Mutating a Minibinder Against UhpA

The target was the transcriptional regulatory protein UhpA from Rhodobacterales, or possibly one domain of it. Its site comprised helical residues L11, M12, I13, S15, A16, Y19, L20, K22 and D109, together with loop residues H10, G84 and K105 through S108.

Target sequence: MKRLLIADDHLMIGSAMVYLLKQLDPSIHTVSVGSAKAALETVAEGKPFDLVLLDYDMPGTNGIKGMGLIHKDHPEQTVGIISGRTEPHLVKAAIAAGAVGWLPKSMSDEPLLHALRMMAAGGQFVPTDVLAELKSNDDRWDLFSEAEQRVAKQLAQGLSDKEIALSLELEPKTIRNHVRNILRKAGAESRTKFALAFHESR

The starting design was a 75-residue minibinder that faced this site mainly with its second helix.

Starting sequence: MTAREILEEVGEELLAEGNEKVAYYAARVFFFVYEDGVTDPEAILDILDDVAERFGFDEEDYRELRRRIEERIRQ

A model of the two together, with the target as the first chain:
Amino acid sequence: MKRLLIADDHLMIGSAMVYLLKQLDPSIHTVSVGSAKAALETVAEGKPFDLVLLDYDMPGTNGIKGMGLIHKDHPEQTVGIISGRTEPHLVKAAIAAGAVGWLPKSMSDEPLLHALRMMAAGGQFVPTDVLAELKSNDDRWDLFSEAEQRVAKQLAQGLSDKEIALSLELEPKTIRNHVRNILRKAGAESRTKFALAFHESR
Amino acid sequence: MTAREILEEVGEELLAEGNEKVAYYAARVFFFVYEDGVTDPEAILDILDDVAERFGFDEEDYRELRRRIEERIRQ
Repeated sequence: MKRLLIADDHLMIGSAMVYLLKQLDPSIHTVSVGSAKAALETVAEGKPFDLVLLDYDMPGTNGIKGMGLIHKDHPEQTVGIISGRTEPHLVKAAIAAGAVGWLPKSMSDEPLLHALRMMAAGGQFVPTDVLAELKSNDDRWDLFSEAEQRVAKQLAQGLSDKEIALSLELEPKTIRNHVRNILRKAGAESRTKFALAFHESR
Repeated sequence: MTAREILEEVGEELLAEGNEKVAYYAARVFFFVYEDGVTDPEAILDILDDVAERFGFDEEDYRELRRRIEERIRQ
């Protein structure tokens, strides 16, 4: 990880993150901005960030909505959420919306740096209690958007992209994109491993 | 002033003075005050002591931060 963007409407919190990362790993270039809008503008300036962290509790446009705005124009941008809140439904919503993770603000310095590096490499990070809840069969589908859930259920039954596209009356290109996102969100290396992990009795 | 308002003023003052390290300490205390919903200014000092121990604050910088907070509590 070489370039990090953080958005937090509390100047003191953003400055603290810049200071902390400079102490732990001076090779990291950290940029701090005060809003989701400023984060989008900074991403649009063109030099890539390995990770964009958005505070959830920003006024006006919260971190999940801010991520949606960034991904509209920059769908490849890795975005995570940072917050003092750990309610499982918020974390699930963030993951379903495309976040690579949800980072507690209370983390100690070295664990925080480790989590940031993992997220920048595309690894998922969520609080431990939320992770356990996400692995329950009843809650695993909450990782996915409503559209993704329709695709994922058929993917778990072993249907091909062509079969899914026919069944849902969608373009094969659309199905391929959903499958890519589904496998990423589920942490599955292949559609076969996804089907084995997510197989559902009828 | 509430506990949150005191810490915001102290942190902003430290940043304006270029004291990034003590401002970072203030931010750590601010997070716990904010997240725990603490409003009583007197409670800041107990939280500061807990956070300073947990995160290993330097003694000189801890004393500087504590002094600024105590001044604001008395106002």

All structures and binding effects described here were computed, and none were measured. In each round, a script mutated the parent sequence, meaning the best design so far, and the variant was compared with that parent. Mutated positions always refer to the binder.

1. Changing L to M at position 7 and Y to D at position 24 was predicted to weaken binding greatly. In the parent, L7 only grazed the target's M12, whereas Y24 lay against the target's A16, Y19 and L20 and hydrogen-bonded to its D109. The variant could not be placed reliably on the target. A short, negative aspartate suits neither a hydrophobic patch nor an acidic neighbor, so position 24 was the likelier cause. The parent was kept.

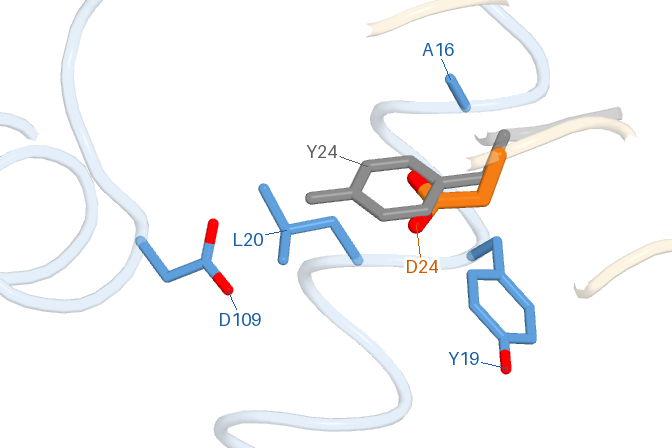
Y to D at position 24 near target A16, Y19, L20 and D109, with the old side chain gray, the new one orange and target residues blue. The close-ups each come from a single predicted structure, whose polar contacts are dashed; the discussion ignores those that don't recur across predictions.

2. With F to T at position 30 and E to Q at position 35, the design was predicted to bind worse. The F30 ring in helix 2 had covered the target's H10, M12 and I13, but threonine reached only M12. Q35 brushed the target's G84 and S106, where glutamate had rested firmly on G84. The lost hydrophobic coverage probably mattered more, and the variant was dropped.

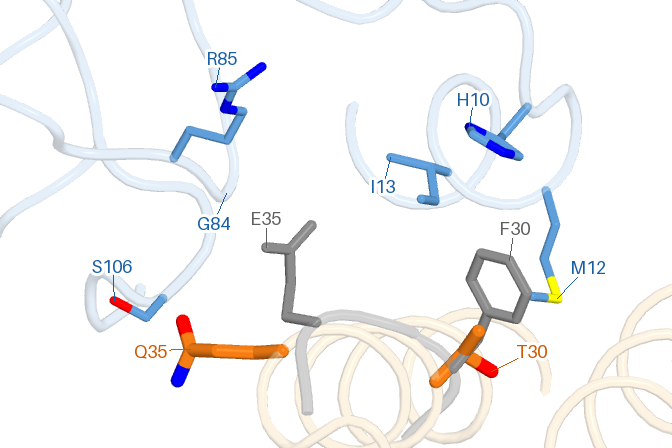
F to T at position 30 and E to Q at position 35, with target H10, M12, I13, G84 and S106.

3. Two mutations in helix 1, R to E at position 4 and L to M at position 15, were predicted to leave binding about the same. Neither residue at position 4 touched the target consistently. Methionine traded leucine's contacts with the target's L11 and S15 for a light touch on S15, apparently at little cost. The parent remained in place.

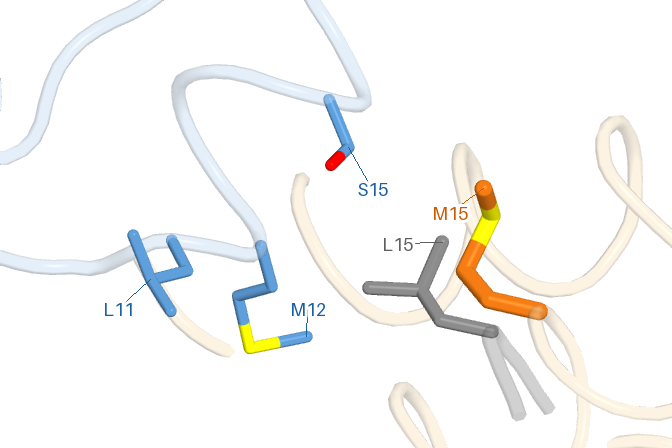
L to M at position 15, with target L11, M12 and S15.

4. The mutations E to Y at position 20 and E to S at position 35 were expected to hurt. Tyrosine leaned on the target's Y19, as glutamate had, and found no new partner. Serine, with its short side chain, lost touch with the target's G84. Either change could have been responsible, and neither was retained.

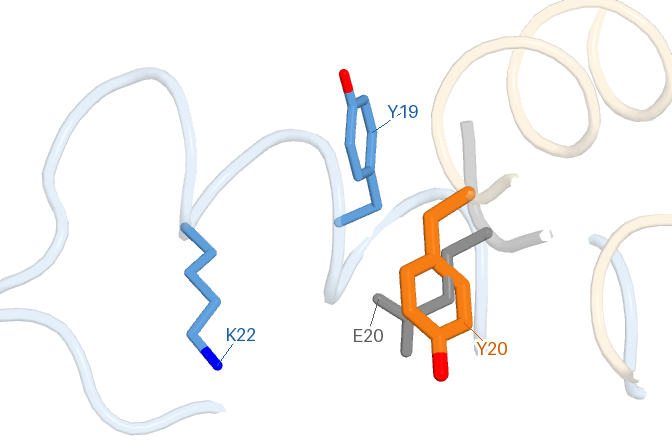
E to Y at position 20, with target Y19 and K22.

5. This round combined L to K at position 15 with E to Q at position 35 and was predicted to improve binding. Lysine exchanged leucine's packing against the target's L11 and S15 for a hydrogen bond to S15. Glutamine removed a negative charge and only skimmed the target's G84. Either the hydrogen bond or the altered charge might explain the gain, and the presence of Q35 here pointed further toward position 30 as the problem in round 2. This variant became the parent sequence.

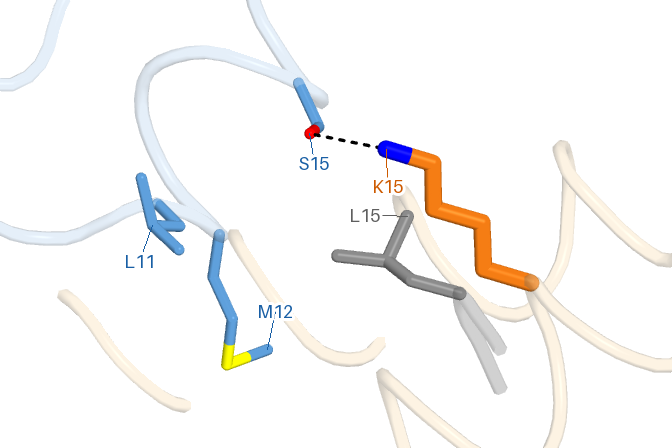
L to K at position 15, with target L11, M12 and S15.

6. Changing E to H at position 20 and A to G at position 27 was predicted to impair binding. Histidine kept the contact with the target's Y19. Alanine's methyl group had sat against the target's M12, whereas glycine made only faint contact with M12 and A16. The binder's F31 picked up the target's I13, but this evidently did not compensate. Glycine may also have destabilized helix 2. Both mutations were discarded.

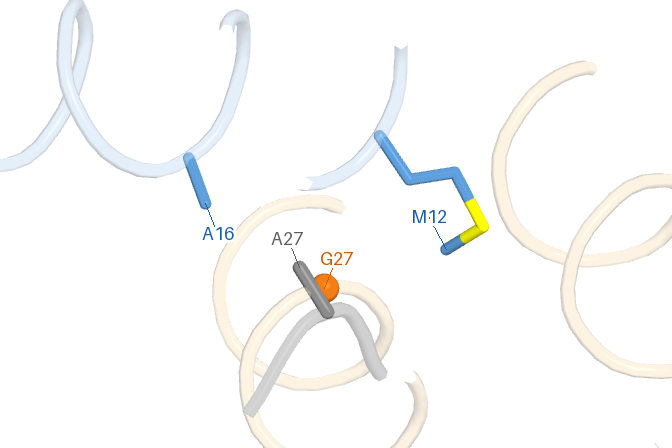
A to G at position 27, with target M12 and A16.

7. A variant carrying F to Y at position 31 and F to S at position 55 was predicted to bind worse. Tyrosine met the same target residues as phenylalanine: G84, K105 and S106. In helix 3, serine gave up F55's light contact with the target's S106, M107 and S108. The binder's R28 also lost its hydrogen bonds to the backbone of target K105 and M107, suggesting that one mutation or both had disturbed the fit along this loop. The parent stood.

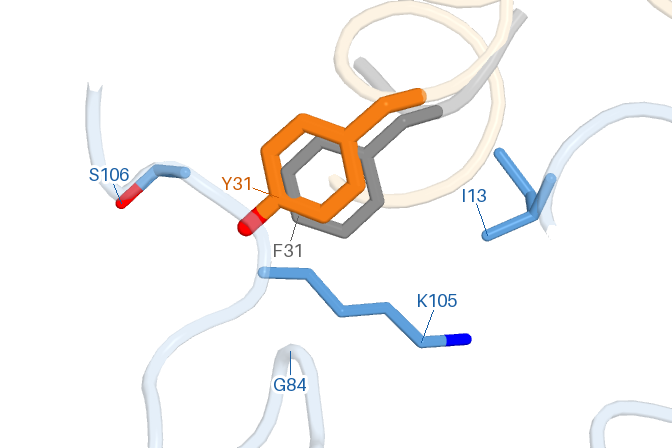
F to Y at position 31, with target I13, G84, K105 and S106.

8. Together, Y to I at position 24 and Q to H at position 35 were predicted to impair binding severely. No dependable model of the complex emerged, so the new contacts were unknown. Q35 had been peripheral, just reaching the target's G84. Isoleucine is hydrophobic, but lacks both tyrosine's broad ring and the hydroxyl needed to bond with the target's D109. As in round 1, losing Y24 was the probable cause, and the variant was set aside.

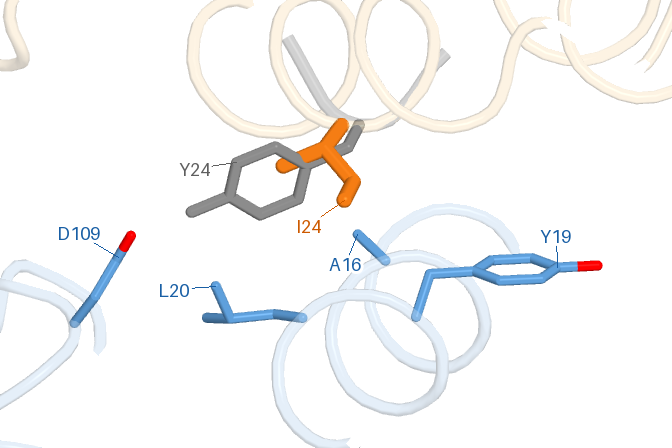
Y to I at position 24, with target A16, Y19, L20 and D109.

9. The pairing of R to S at position 4 and F to I at position 31 was expected to help. Serine relinquished the slight contact that R4 made with the target's H10 in this parent. Isoleucine left the target's G84 and S106, kept K105 and engaged I13. A compact side chain may have fitted this spot better than a ring, although the two mutations were not separated. Both were carried forward.

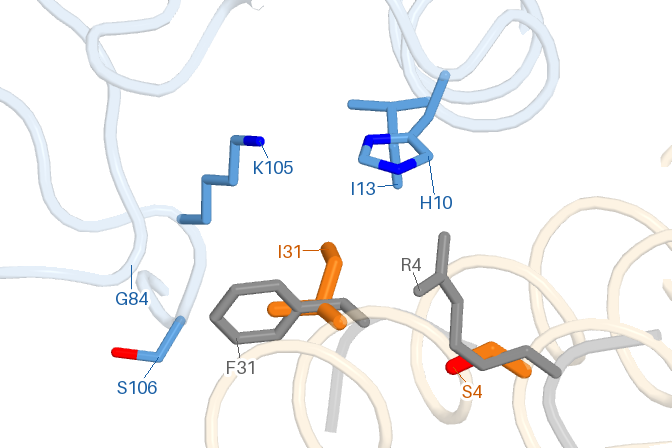
F to I at position 31 and R to S at position 4, with target H10, I13, G84, K105 and S106.

10. Introducing K to I at position 15 and Y to R at position 34 was predicted to strengthen binding. Isoleucine sacrificed the hydrogen bond to the target's S15 but nestled against L11, M12 and S15, covering more hydrophobic surface. Arginine touched the target's H10 more lightly than tyrosine had. The contacts made position 15 the more plausible source of the gain, without proving it. This design became the new parent sequence.

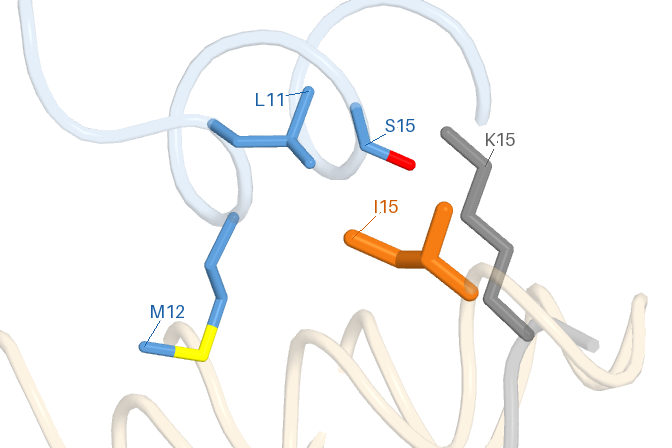
K to I at position 15, with target L11, M12 and S15.

11. The mutations E to D at position 12 and A to M at position 27 were predicted to weaken binding. In helix 1, glutamate had grazed the target's L11, and aspartate grazed both L11 and M12. Methionine extended beyond alanine's contact with the target's M12 to reach I13 and A16. The added contacts did not explain the decline; crowding at position 27 or aspartate's lower helix propensity might have. Neither mutation was kept.

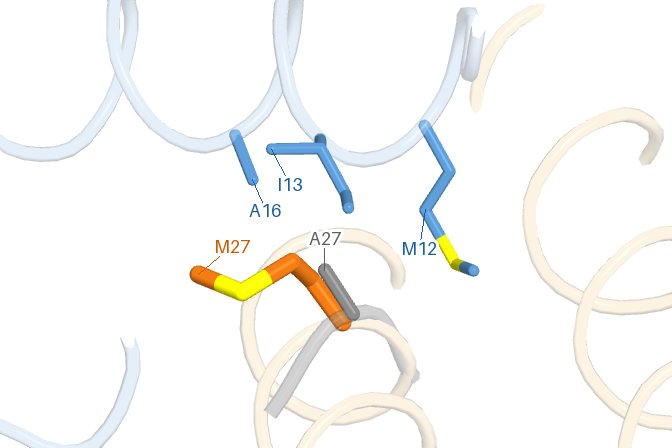
A to M at position 27, with target M12, I13 and A16.

12. With L to I at position 7 and A to G at position 26, little change in binding was predicted. Both positions lay at the fringe of the target's M12 before and after mutation, which may explain their tolerance. The parent was retained.

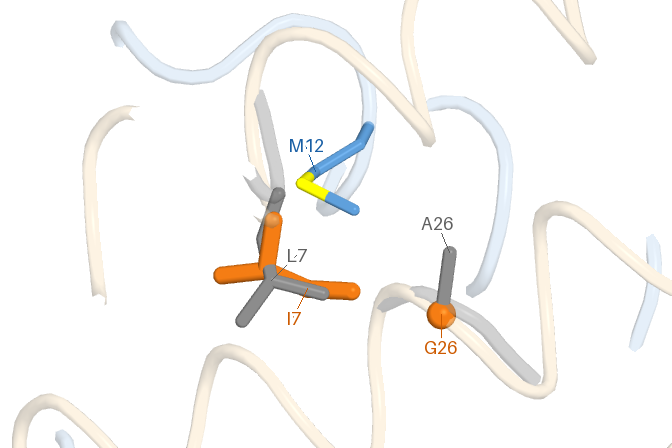
L to I at position 7 and A to G at position 26, with target M12.

13. Changing A to V at position 26 and F to Y at position 32 was expected to hurt. Valine pressed more closely on the target's M12 than alanine had, and tyrosine preserved the ring contact with the target's S106. The contacts offered no clear explanation, though valine is less favorable in helices and the added hydroxyl showed no bonding partner on the target. The variant was not adopted.

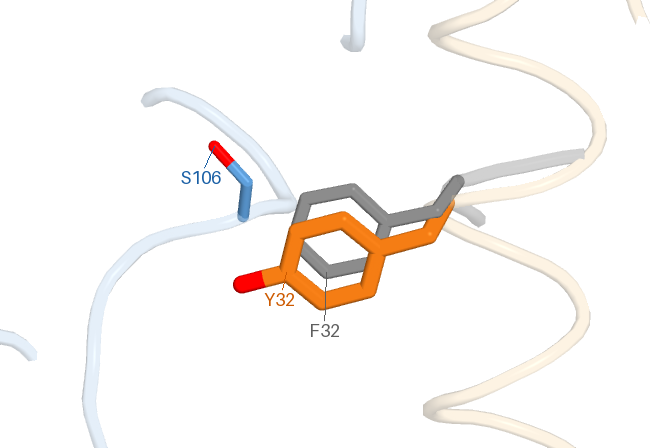
F to Y at position 32, with target S106.

14. A design with E to D at position 20 and Q to D at position 35 was predicted to bind worse. D20 still touched the target's Y19. Q35 had settled against the target's G84 in this parent, and the shorter aspartate hardly reached it. Lost reach, a restored negative charge or poorer helix formation could each have contributed. The parent was unchanged.

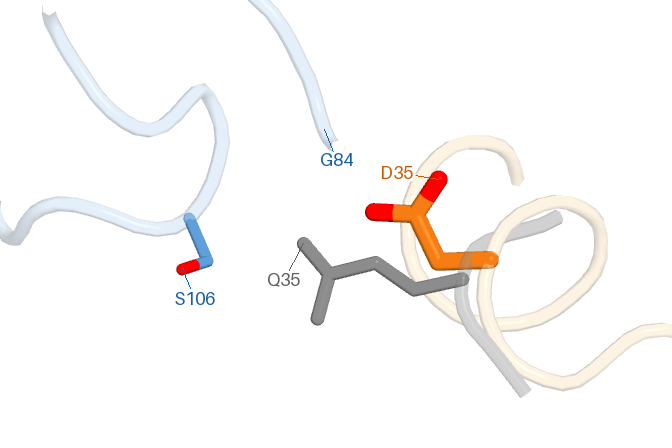
Q to D at position 35, with target G84 and S106.

15. Mutating Y to W at position 24 and F to M at position 32 was predicted to impair binding. Tryptophan still covered the target's A16, Y19 and L20, but the hydrogen bond to D109 disappeared. Methionine held the target's S106 more loosely than phenylalanine had. Unlike the earlier replacements of Y24, this one yielded a bound model, suggesting that an aromatic ring supplied much of what the position needed. Both mutations were left behind.

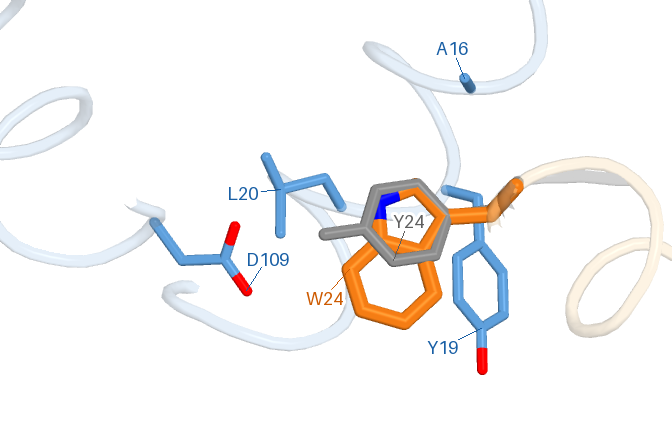
Y to W at position 24, with target A16, Y19, L20 and D109.

16. The combination of L to A at position 7 and I to T at position 31 was expected to make little difference. Alanine, like leucine, just touched the target's M12. Threonine kept the target's K105 but lost I13, so that contact seemed dispensable, and compact shape may have mattered more than hydrophobicity at position 31. The parent was kept.

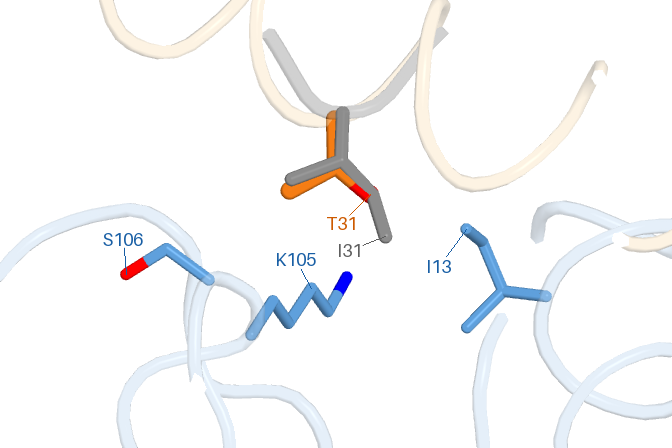
I to T at position 31, with target I13, K105 and S106.

The best design was the one from round 10, which was predicted to bind far better than the start and had a confidently modelled interface. It differed from the start by R to S at position 4, L to I at position 15, F to I at position 31, Y to R at position 34 and E to Q at position 35.

Final sequence: MTASEILEEVGEELIAEGNEKVAYYAARVFIFVRQDGVTDPEAILDILDDVAERFGFDEEDYRELRRRIEERIRQ

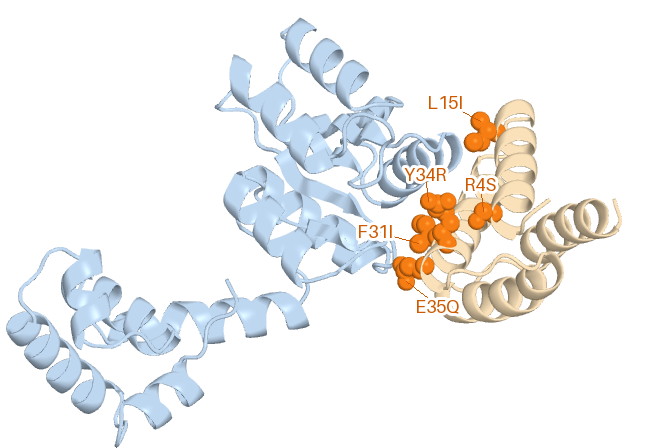
The final complex, with the target pale blue, the binder pale orange and side chains that differ from the start as orange spheres.

Because mutations came in pairs, preferences at single positions remained inferences. The predictions favored an interface built on helix 2, with tyrosine at position 24 to cover the target's A16, Y19 and L20 while bonding to D109. They also favored phenylalanine at position 30 over the target's H10, M12 and I13, alanine at position 27 against M12, and phenylalanine at position 32 against S106. The binder's R28, never mutated, formed a salt bridge with the target's D109 and hydrogen bonds to the backbone of K105 and M107, while the binder's E20 and K21 lay against the target's Y19.

Around this core, the predictions favored isoleucine at position 15 for the target's L11, M12 and S15, a compact branched residue at position 31 beside K105, and glutamine at position 35 to reach G84. Positions 4 and 7 appeared tolerant. The changes to avoid were, above all, nonaromatic residues at position 24, followed by shrinking position 30, resizing position 27, shortening position 35 and disturbing the hold of R28 on the target's loop.